Student: What surface of the target does the binder cover?

Tutor: The target is the YjbR protein from Acidobacteriaceae, and the modelled site spans several strands and their neighbouring loops and helices. All structures and binding changes here are computed predictions, not laboratory observations.

Student: Here is the target sequence: MKKTFETTPSPDLFRKLALALPEAIESSHMGAPDFRIHDRIFATLAYGEKGLGTLKLTPEQQAGVLADAPELFTPAPGGWGRMGMTLVRLDAPEAVLAGALSTAFHHVLSKQTAKKRVSTTKAPRSRLQ

And here is the starting minibinder, 63 residues long: MDPAEVRAERVMQVQFGATEPEVRTRAEFERFFLAIIAGIPNEAYLIRRFEALVREFRRYRGQ

Structure prediction before any mutation:
Amino acid sequence: MKKTFETTPSPDLFRKLALALPEAIESSHMGAPDFRIHDRIFATLAYGEKGLGTLKLTPEQQAGVLADAPELFTPAPGGWGRMGMTLVRLDAPEAVLAGALSTAFHHVLSKQTAKKRVSTTKAPRSRLQ
Amino acid sequence: MDPAEVRAERVMQVQFGATEPEVRTRAEFERFFLAIIAGIPNEAYLIRRFEALVREFRRYRGQ
């Protein structure tokens, strides 16, 4: 029994930090919590049984956390990881979890304000002219 | 494949399918694309196959 000194594979700290973000809401389907801002998921405990939290990062943000703490982060498997979905050890230090969750949260929040241009995203040269 | 990982993958698909189907669709297209690469003997065939998928996706979106 080691509840006093470590936040070993328990999802409790990850969950607490996710819900501390402004307007974050927890939802749960198929027995795994996910965390949302404005109905978009920024983090999930889909990999919680493996002791990992999942963060919706960009590929650039993912590269950053992998460079900074490769022992704590890994890309999610397959296509999820190539899109930037990133796993973090649930026993990572609180500051690491809080920072990564904040990064994912703000990524998802900012994407909602900039999700225009879906119909014609390939017109780059018109801006000079 | 690790059963816990398979279960986690399915949870991901359900969660994102319910809220952000385009994110789930992108992951599924990439998985399909990688499967095509693994079975394709040359790059030219792969490019044609990928372009066909893009055309079908655009048709599916009602474009």
């Amino acid at each position: 029994m080691k509840k006093t000194f470590e936040t070993t594979p328990s999802p409790d700290l990850f969950r607490k930090l996710a819900l501390a973000l402004p307007e974050a809401i927890e939802s749960s389907h198929m027995g795994a919590p996910d965390f949302r801002i404005h109905d978009r998921i920024f983090a999930t405990l889909a990999y919680g049984e493996k002791g990992l939290g999942t963060l919706k990062l960009t590929p650039e943000q993912q590269a950053g956390v992998l460079a900074d703490a490769p022992e704590l982060f890994t890309p999610a498997p397959g296509g999820w990881g190539r899109m930037g979905m990133t796993l973090v050890r649930l026993d990572a230090p609180e500051a690491v979890l809080a920072g990564a969750l904040s990064t994912a949260f703000h990524h998802v929040l900012s994407k909602q304000t900039a999700k225009k241009r879906v119909s014609t995203t390939k017109a780059p040269r018109s801006r000079l002219q | 494949m690790d059963p816990a990982e398979v279960r986690a993958e399915r949870v991901m698909q359900v969660q994102f399918g319910a809220t952000e189907p385009e994110v789930r669709t992108r992951a599924e297209f990439e998985r399909f694309f990688l499967a095509i690469i693994a079975g394709i003997p040359n790059e030219a065939y792969l490019i044609r196959r990928f372009e066909a998928l893009v055309r079908e996706f655009r048709r599916y979106r009602g474009q």

What does R7V do in the binder's first helix?

Tutor: It gives a predicted loss. A long, positive side chain becomes short and nonpolar, but neither the start nor this candidate is placed reliably on the target, so contacts cannot explain the result.

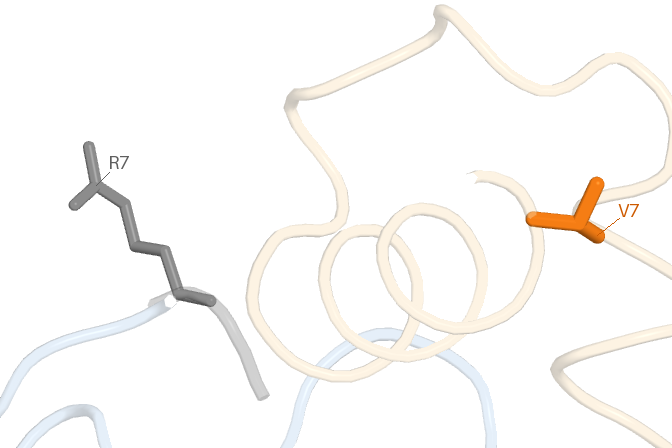
R7V, with the old binder laid onto the new pose, the old side chain gray and the new orange; target residues, otherwise blue, are too distant to appear. In every panel, a dashed line is a polar contact in that particular model; the description keeps to bonds found in a majority of the models.

Student: What about F16A, further along that helix?

Tutor: A predicted loss as well. Alanine removes an aromatic ring that could bury nonpolar surface, though there is no dependable pose to confirm that reason.

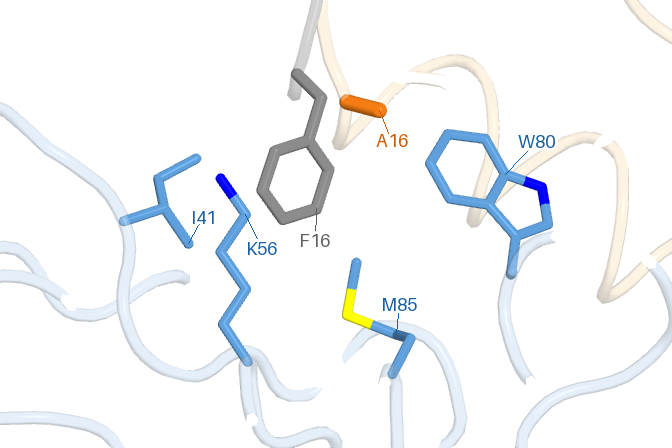
F16A with target I41, K56, W80 and M85.

Student: And changing both positions, with R7Y+F16R?

Tutor: The pair brings a predicted loss. Aromatic character and positive charge trade places, and the binder's position remains uncertain.

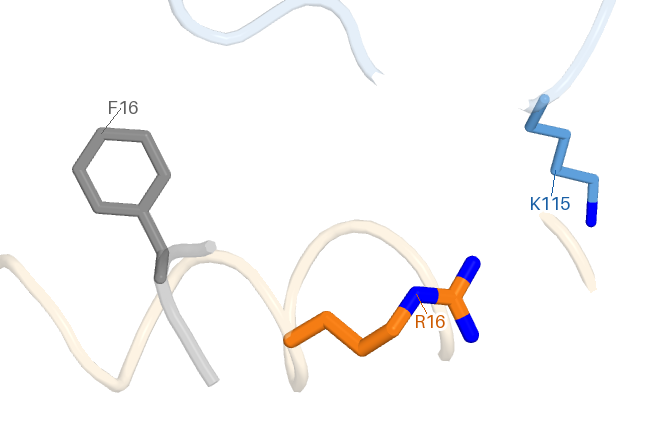
F16R with target K115, the old binder overlaid on the new pose.

Student: How does V11L+M12H fare in the same helix?

Tutor: It is a predicted loss against the start. Leucine adds bulk, and histidine puts a polar ring in place of flexible methionine. Their effects cannot be separated, and no contacts are trustworthy.

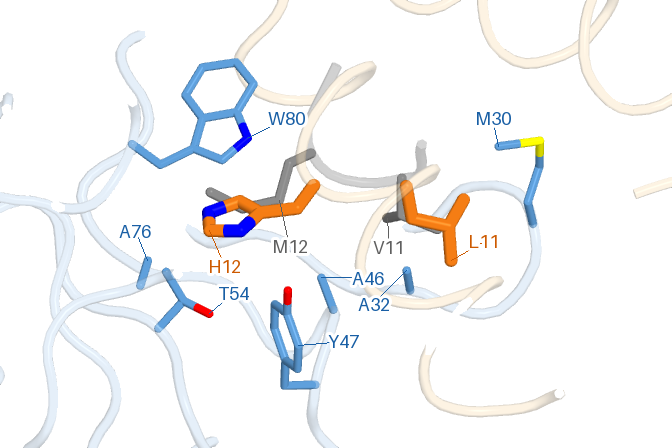
V11L+M12H with target M30, A46, Y47, T54 and W80 among the residues shown.

Student: What if position 7 takes methionine, R7M?

Tutor: The prediction is a loss, again without a settled pose. Valine, tyrosine and methionine all remove the charge here, so that charge may be useful.

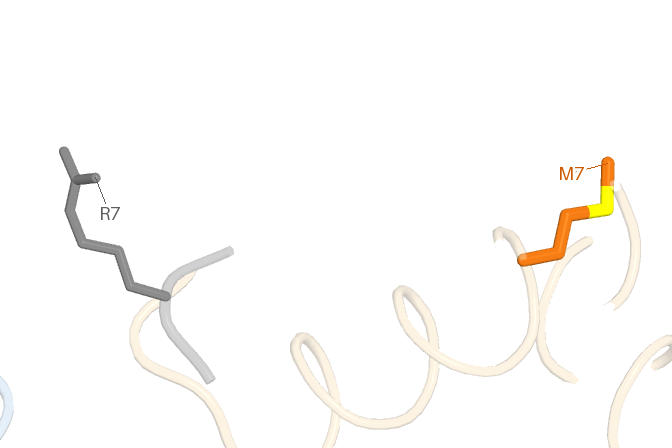
R7M, the old binder overlaid on the new pose, with no target residue nearby.

Student: What comes of Q13I+F16V?

Tutor: A predicted loss. The first helix exchanges a polar amide and an aromatic ring for branched, nonpolar side chains, and no clear interface emerges to explain it.

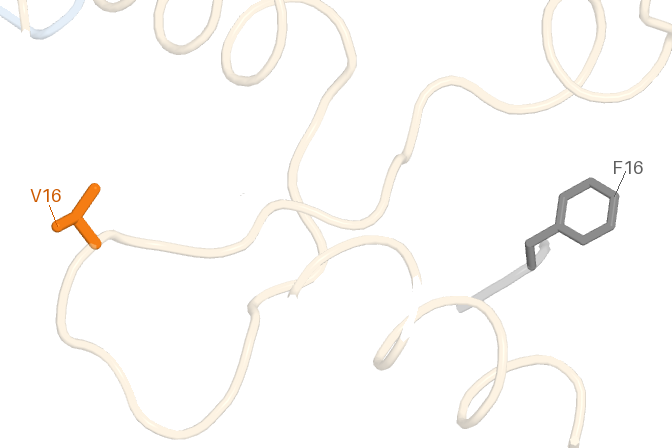
F16V, the old binder overlaid on the new pose, with no target residue in range.

Student: And E5Y, near the beginning of that helix?

Tutor: Replacing this acid with an aromatic residue yields a predicted loss. The placement is too doubtful to say why.

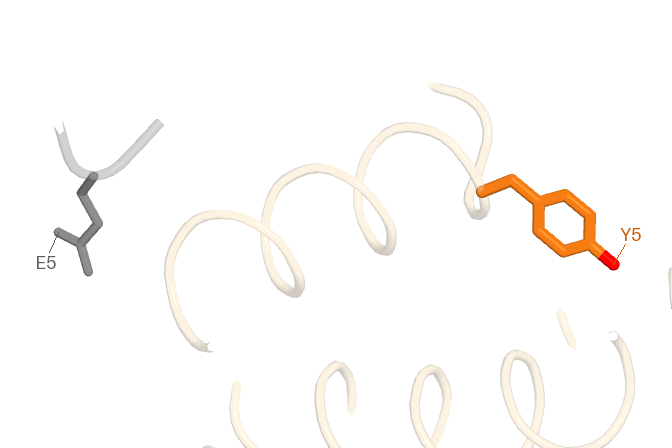
E5Y, the old binder overlaid on the new pose, without nearby target residues.

Student: What does A27R+E30F do in the second helix?

Tutor: It comes out as a predicted loss. The helix becomes more positive and gains a ring, yet the binder still has no definite seat.

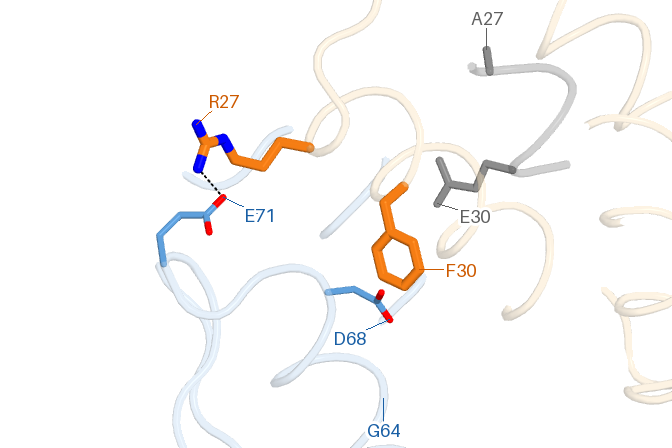
A27R+E30F with target G64, D68 and E71, the old binder overlaid on the new pose.

Student: How about E20F, in the loop after the first helix?

Tutor: That is a predicted loss. Phenylalanine cannot pair with a positive charge as glutamate can, but these uncertain poses establish no partner for either.

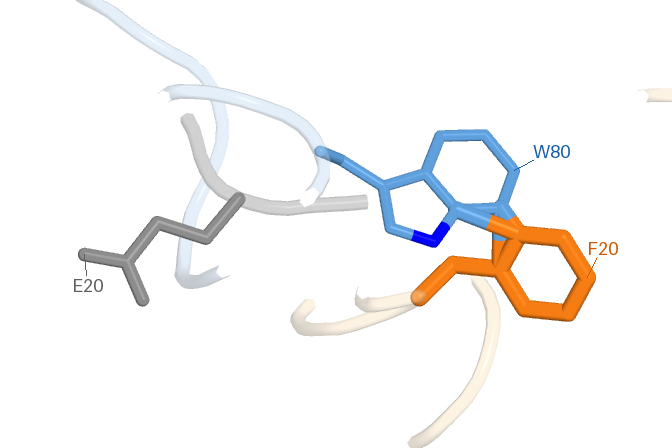
E20F with target W80, the old binder overlaid on the new pose.

Student: And Q15E, in the first helix?

Tutor: A loss is predicted, so the start remains the best design so far. Glutamate keeps glutamine's shape but adds a charge and gives up a hydrogen bond donor. No reliable contacts show which matters.

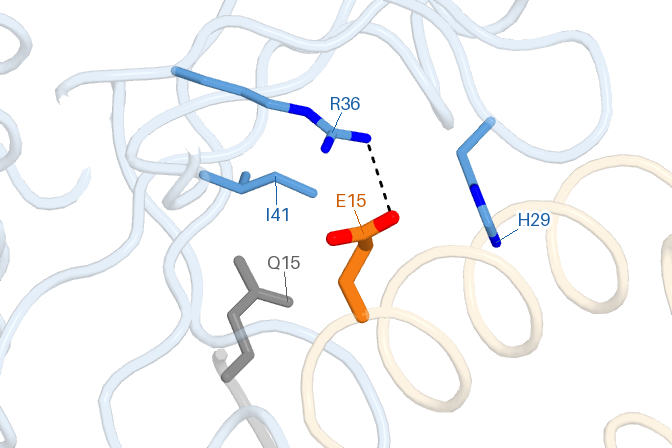
Q15E with target H29, R36 and I41, the old binder overlaid on the new pose.

Student: What does Q13I do alone?

Tutor: It gives a large predicted gain and becomes the best design so far. The previously unplaced binder now has a well-defined pose, with its I13 against target W80. A nonpolar side chain probably suits that broad ring better than an amide does. Since Q13I+F16V fares worse than the start, the benefit appears to need the binder's F16 too.

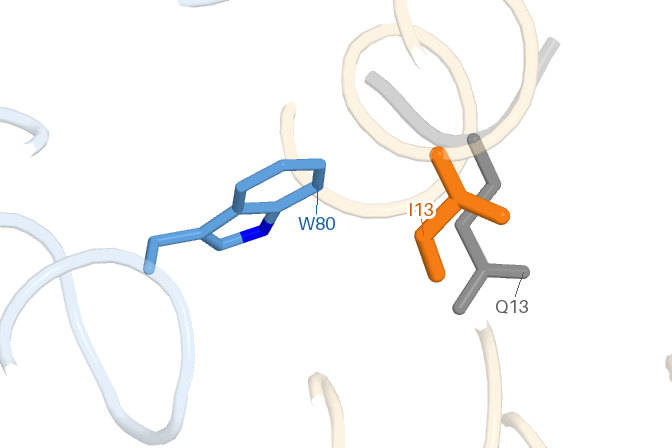
Q13I with target W80.

Student: With Q13I carried forward, what about I40S+P41E, in the loop after the second helix?

Tutor: A large predicted loss. Binder I40 rests against target P77 and binder P41 grazes it, whereas neither replacement holds a contact. The binder shifts, separating its I13 from target W80 and its V14 from target M30, and breaking the hydrogen bond from its Q15 to target T44. Losing proline's rigidity may contribute, but neither change is isolated.

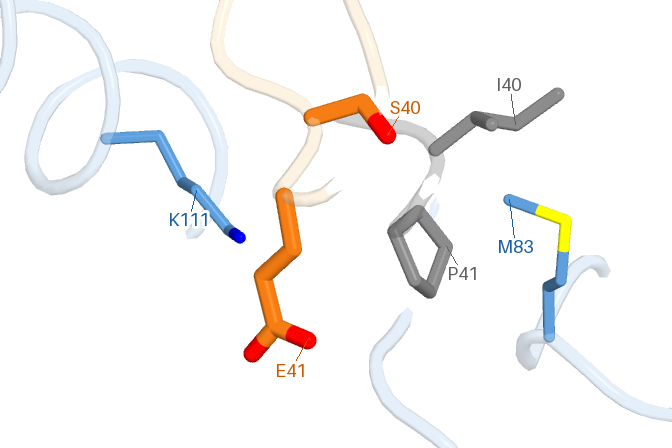
I40S+P41E with target M83 and K111, the old binder overlaid on the new pose.

Student: What happens with A8M+G39S?

Tutor: The predicted loss is large. Beforehand, A8 in the binder's first helix sits against target Y47, and G39 in its loop skims target G78. Afterwards, no pose is convincing. Both side chains grow, so crowding at either spot is plausible.

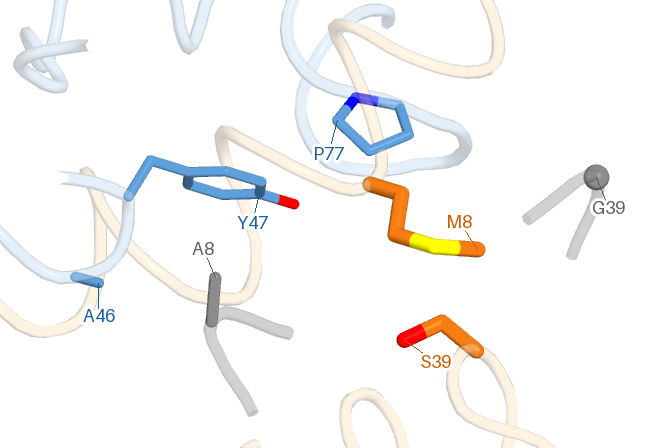
A8M+G39S laid onto the earlier pose, with target A46, Y47 and P77.

Student: And reversing a charge in the first helix, with E9R?

Tutor: That causes a large predicted loss, and the defined pose disappears. Binder E9 only brushes target Y47 and P77, so its contacts hardly explain this. Arginine may be unwelcome at a site containing several positive residues.

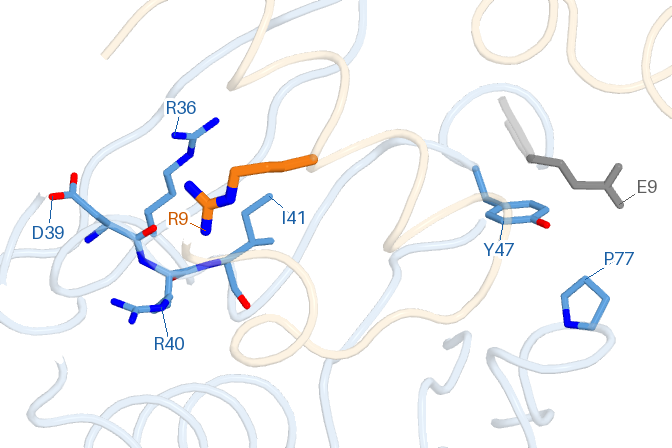
E9R laid onto the earlier pose, with target residues including R36, R40, Y47 and P77.

Student: How does I36V+E56W fare, in the second and third helices?

Tutor: It shows a large predicted loss. Binder I36 lies against target W80 and M83 and shares a backbone hydrogen bond with target G79, while binder E56 hydrogen bonds to target H29. Neither new residue keeps a stable contact. As the binder moves, its V11 leaves target M30, its I13 leaves target W80, and its A35 backbone loses a hydrogen bond to target R82. Bulky tryptophan may fit poorly where glutamate makes a polar contact, though this candidate cannot settle that.

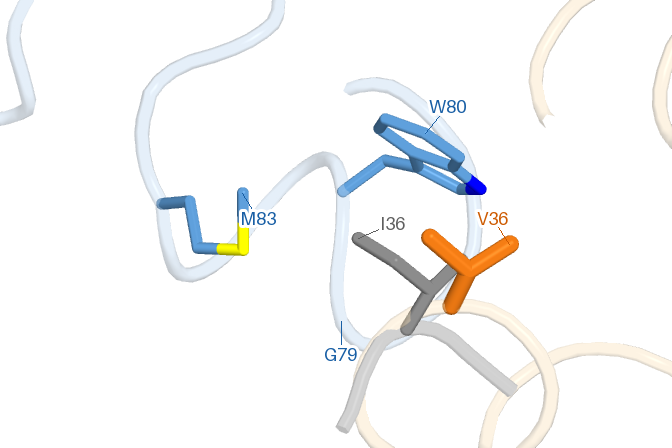
I36V with target G79, W80 and M83.

Student: What about combining I36V+I40S?

Tutor: This is a predicted gain over the Q13I design, and both changes are kept. Binder V36 retains the packing against target W80 and M83 and the backbone bond to G79, and adds a backbone hydrogen bond to W80. Binder S40 only grazes target P77 and G78, where I40 leans on P77. The binder's A38 gains a backbone bond to target G79, while its A35 loses the bond to target R82.

Smaller side chains may let the backbones fit together better, though neither change earns the credit alone. Their success together also casts suspicion on P41E and E56W in the earlier pairs.

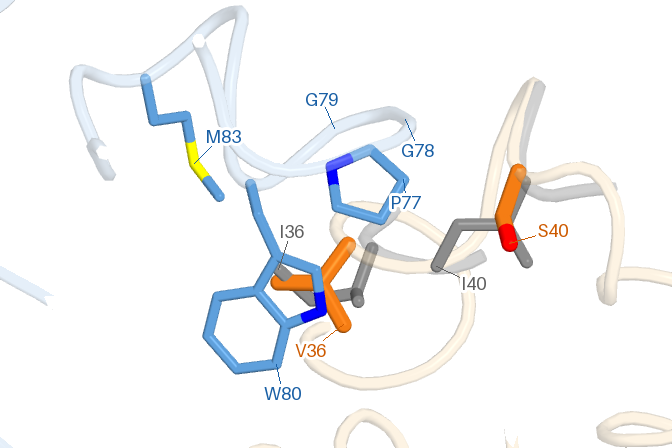
I36V+I40S with target P77, G78, G79, W80 and M83.

Student: Which design is best overall?

Tutor: Q13I+I36V+I40S, a large predicted gain over the start, with a confidently modelled interface. Its sequence is: MDPAEVRAERVMIVQFGATEPEVRTRAEFERFFLAVIAGSPNEAYLIRRFEALVREFRRYRGQ

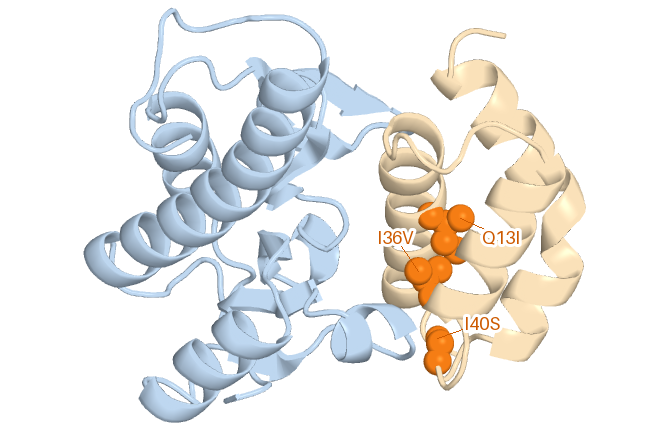
The final complex, with the target pale blue, the binder pale orange and side chains that differ from the start as orange spheres.

Student: So what does this target want from a binder?

Tutor: The predictions favor nonpolar packing around target W80, supplied by binder M12, I13, F16, F32 and V36. The clearest evidence is for isoleucine at 13 alongside phenylalanine at 16, whose ring also meets target I41, T44 and M85. Compact nonpolar residues extend the patch, with binder A8 on target Y47 and binder V11 and V14 on target M30. Valine at 36 is favored together with serine at 40, with the binder's backbone bonding to target G79 and W80.

Polar partners complete the modelled interface. Binder D2, R7 and E20 form salt bridges with target K50, E49 and K56 respectively, and binder Q15 hydrogen bonds to target T44 and the backbone of target A32.

On the binder, the predictions argue against removing the ring at 16, neutralizing 7 or 20, making 15 acidic or making 9 positive. They also disfavor V11L+M12H, A8M+G39S and the pairs containing P41E or E56W, although blame within each pair remains uncertain.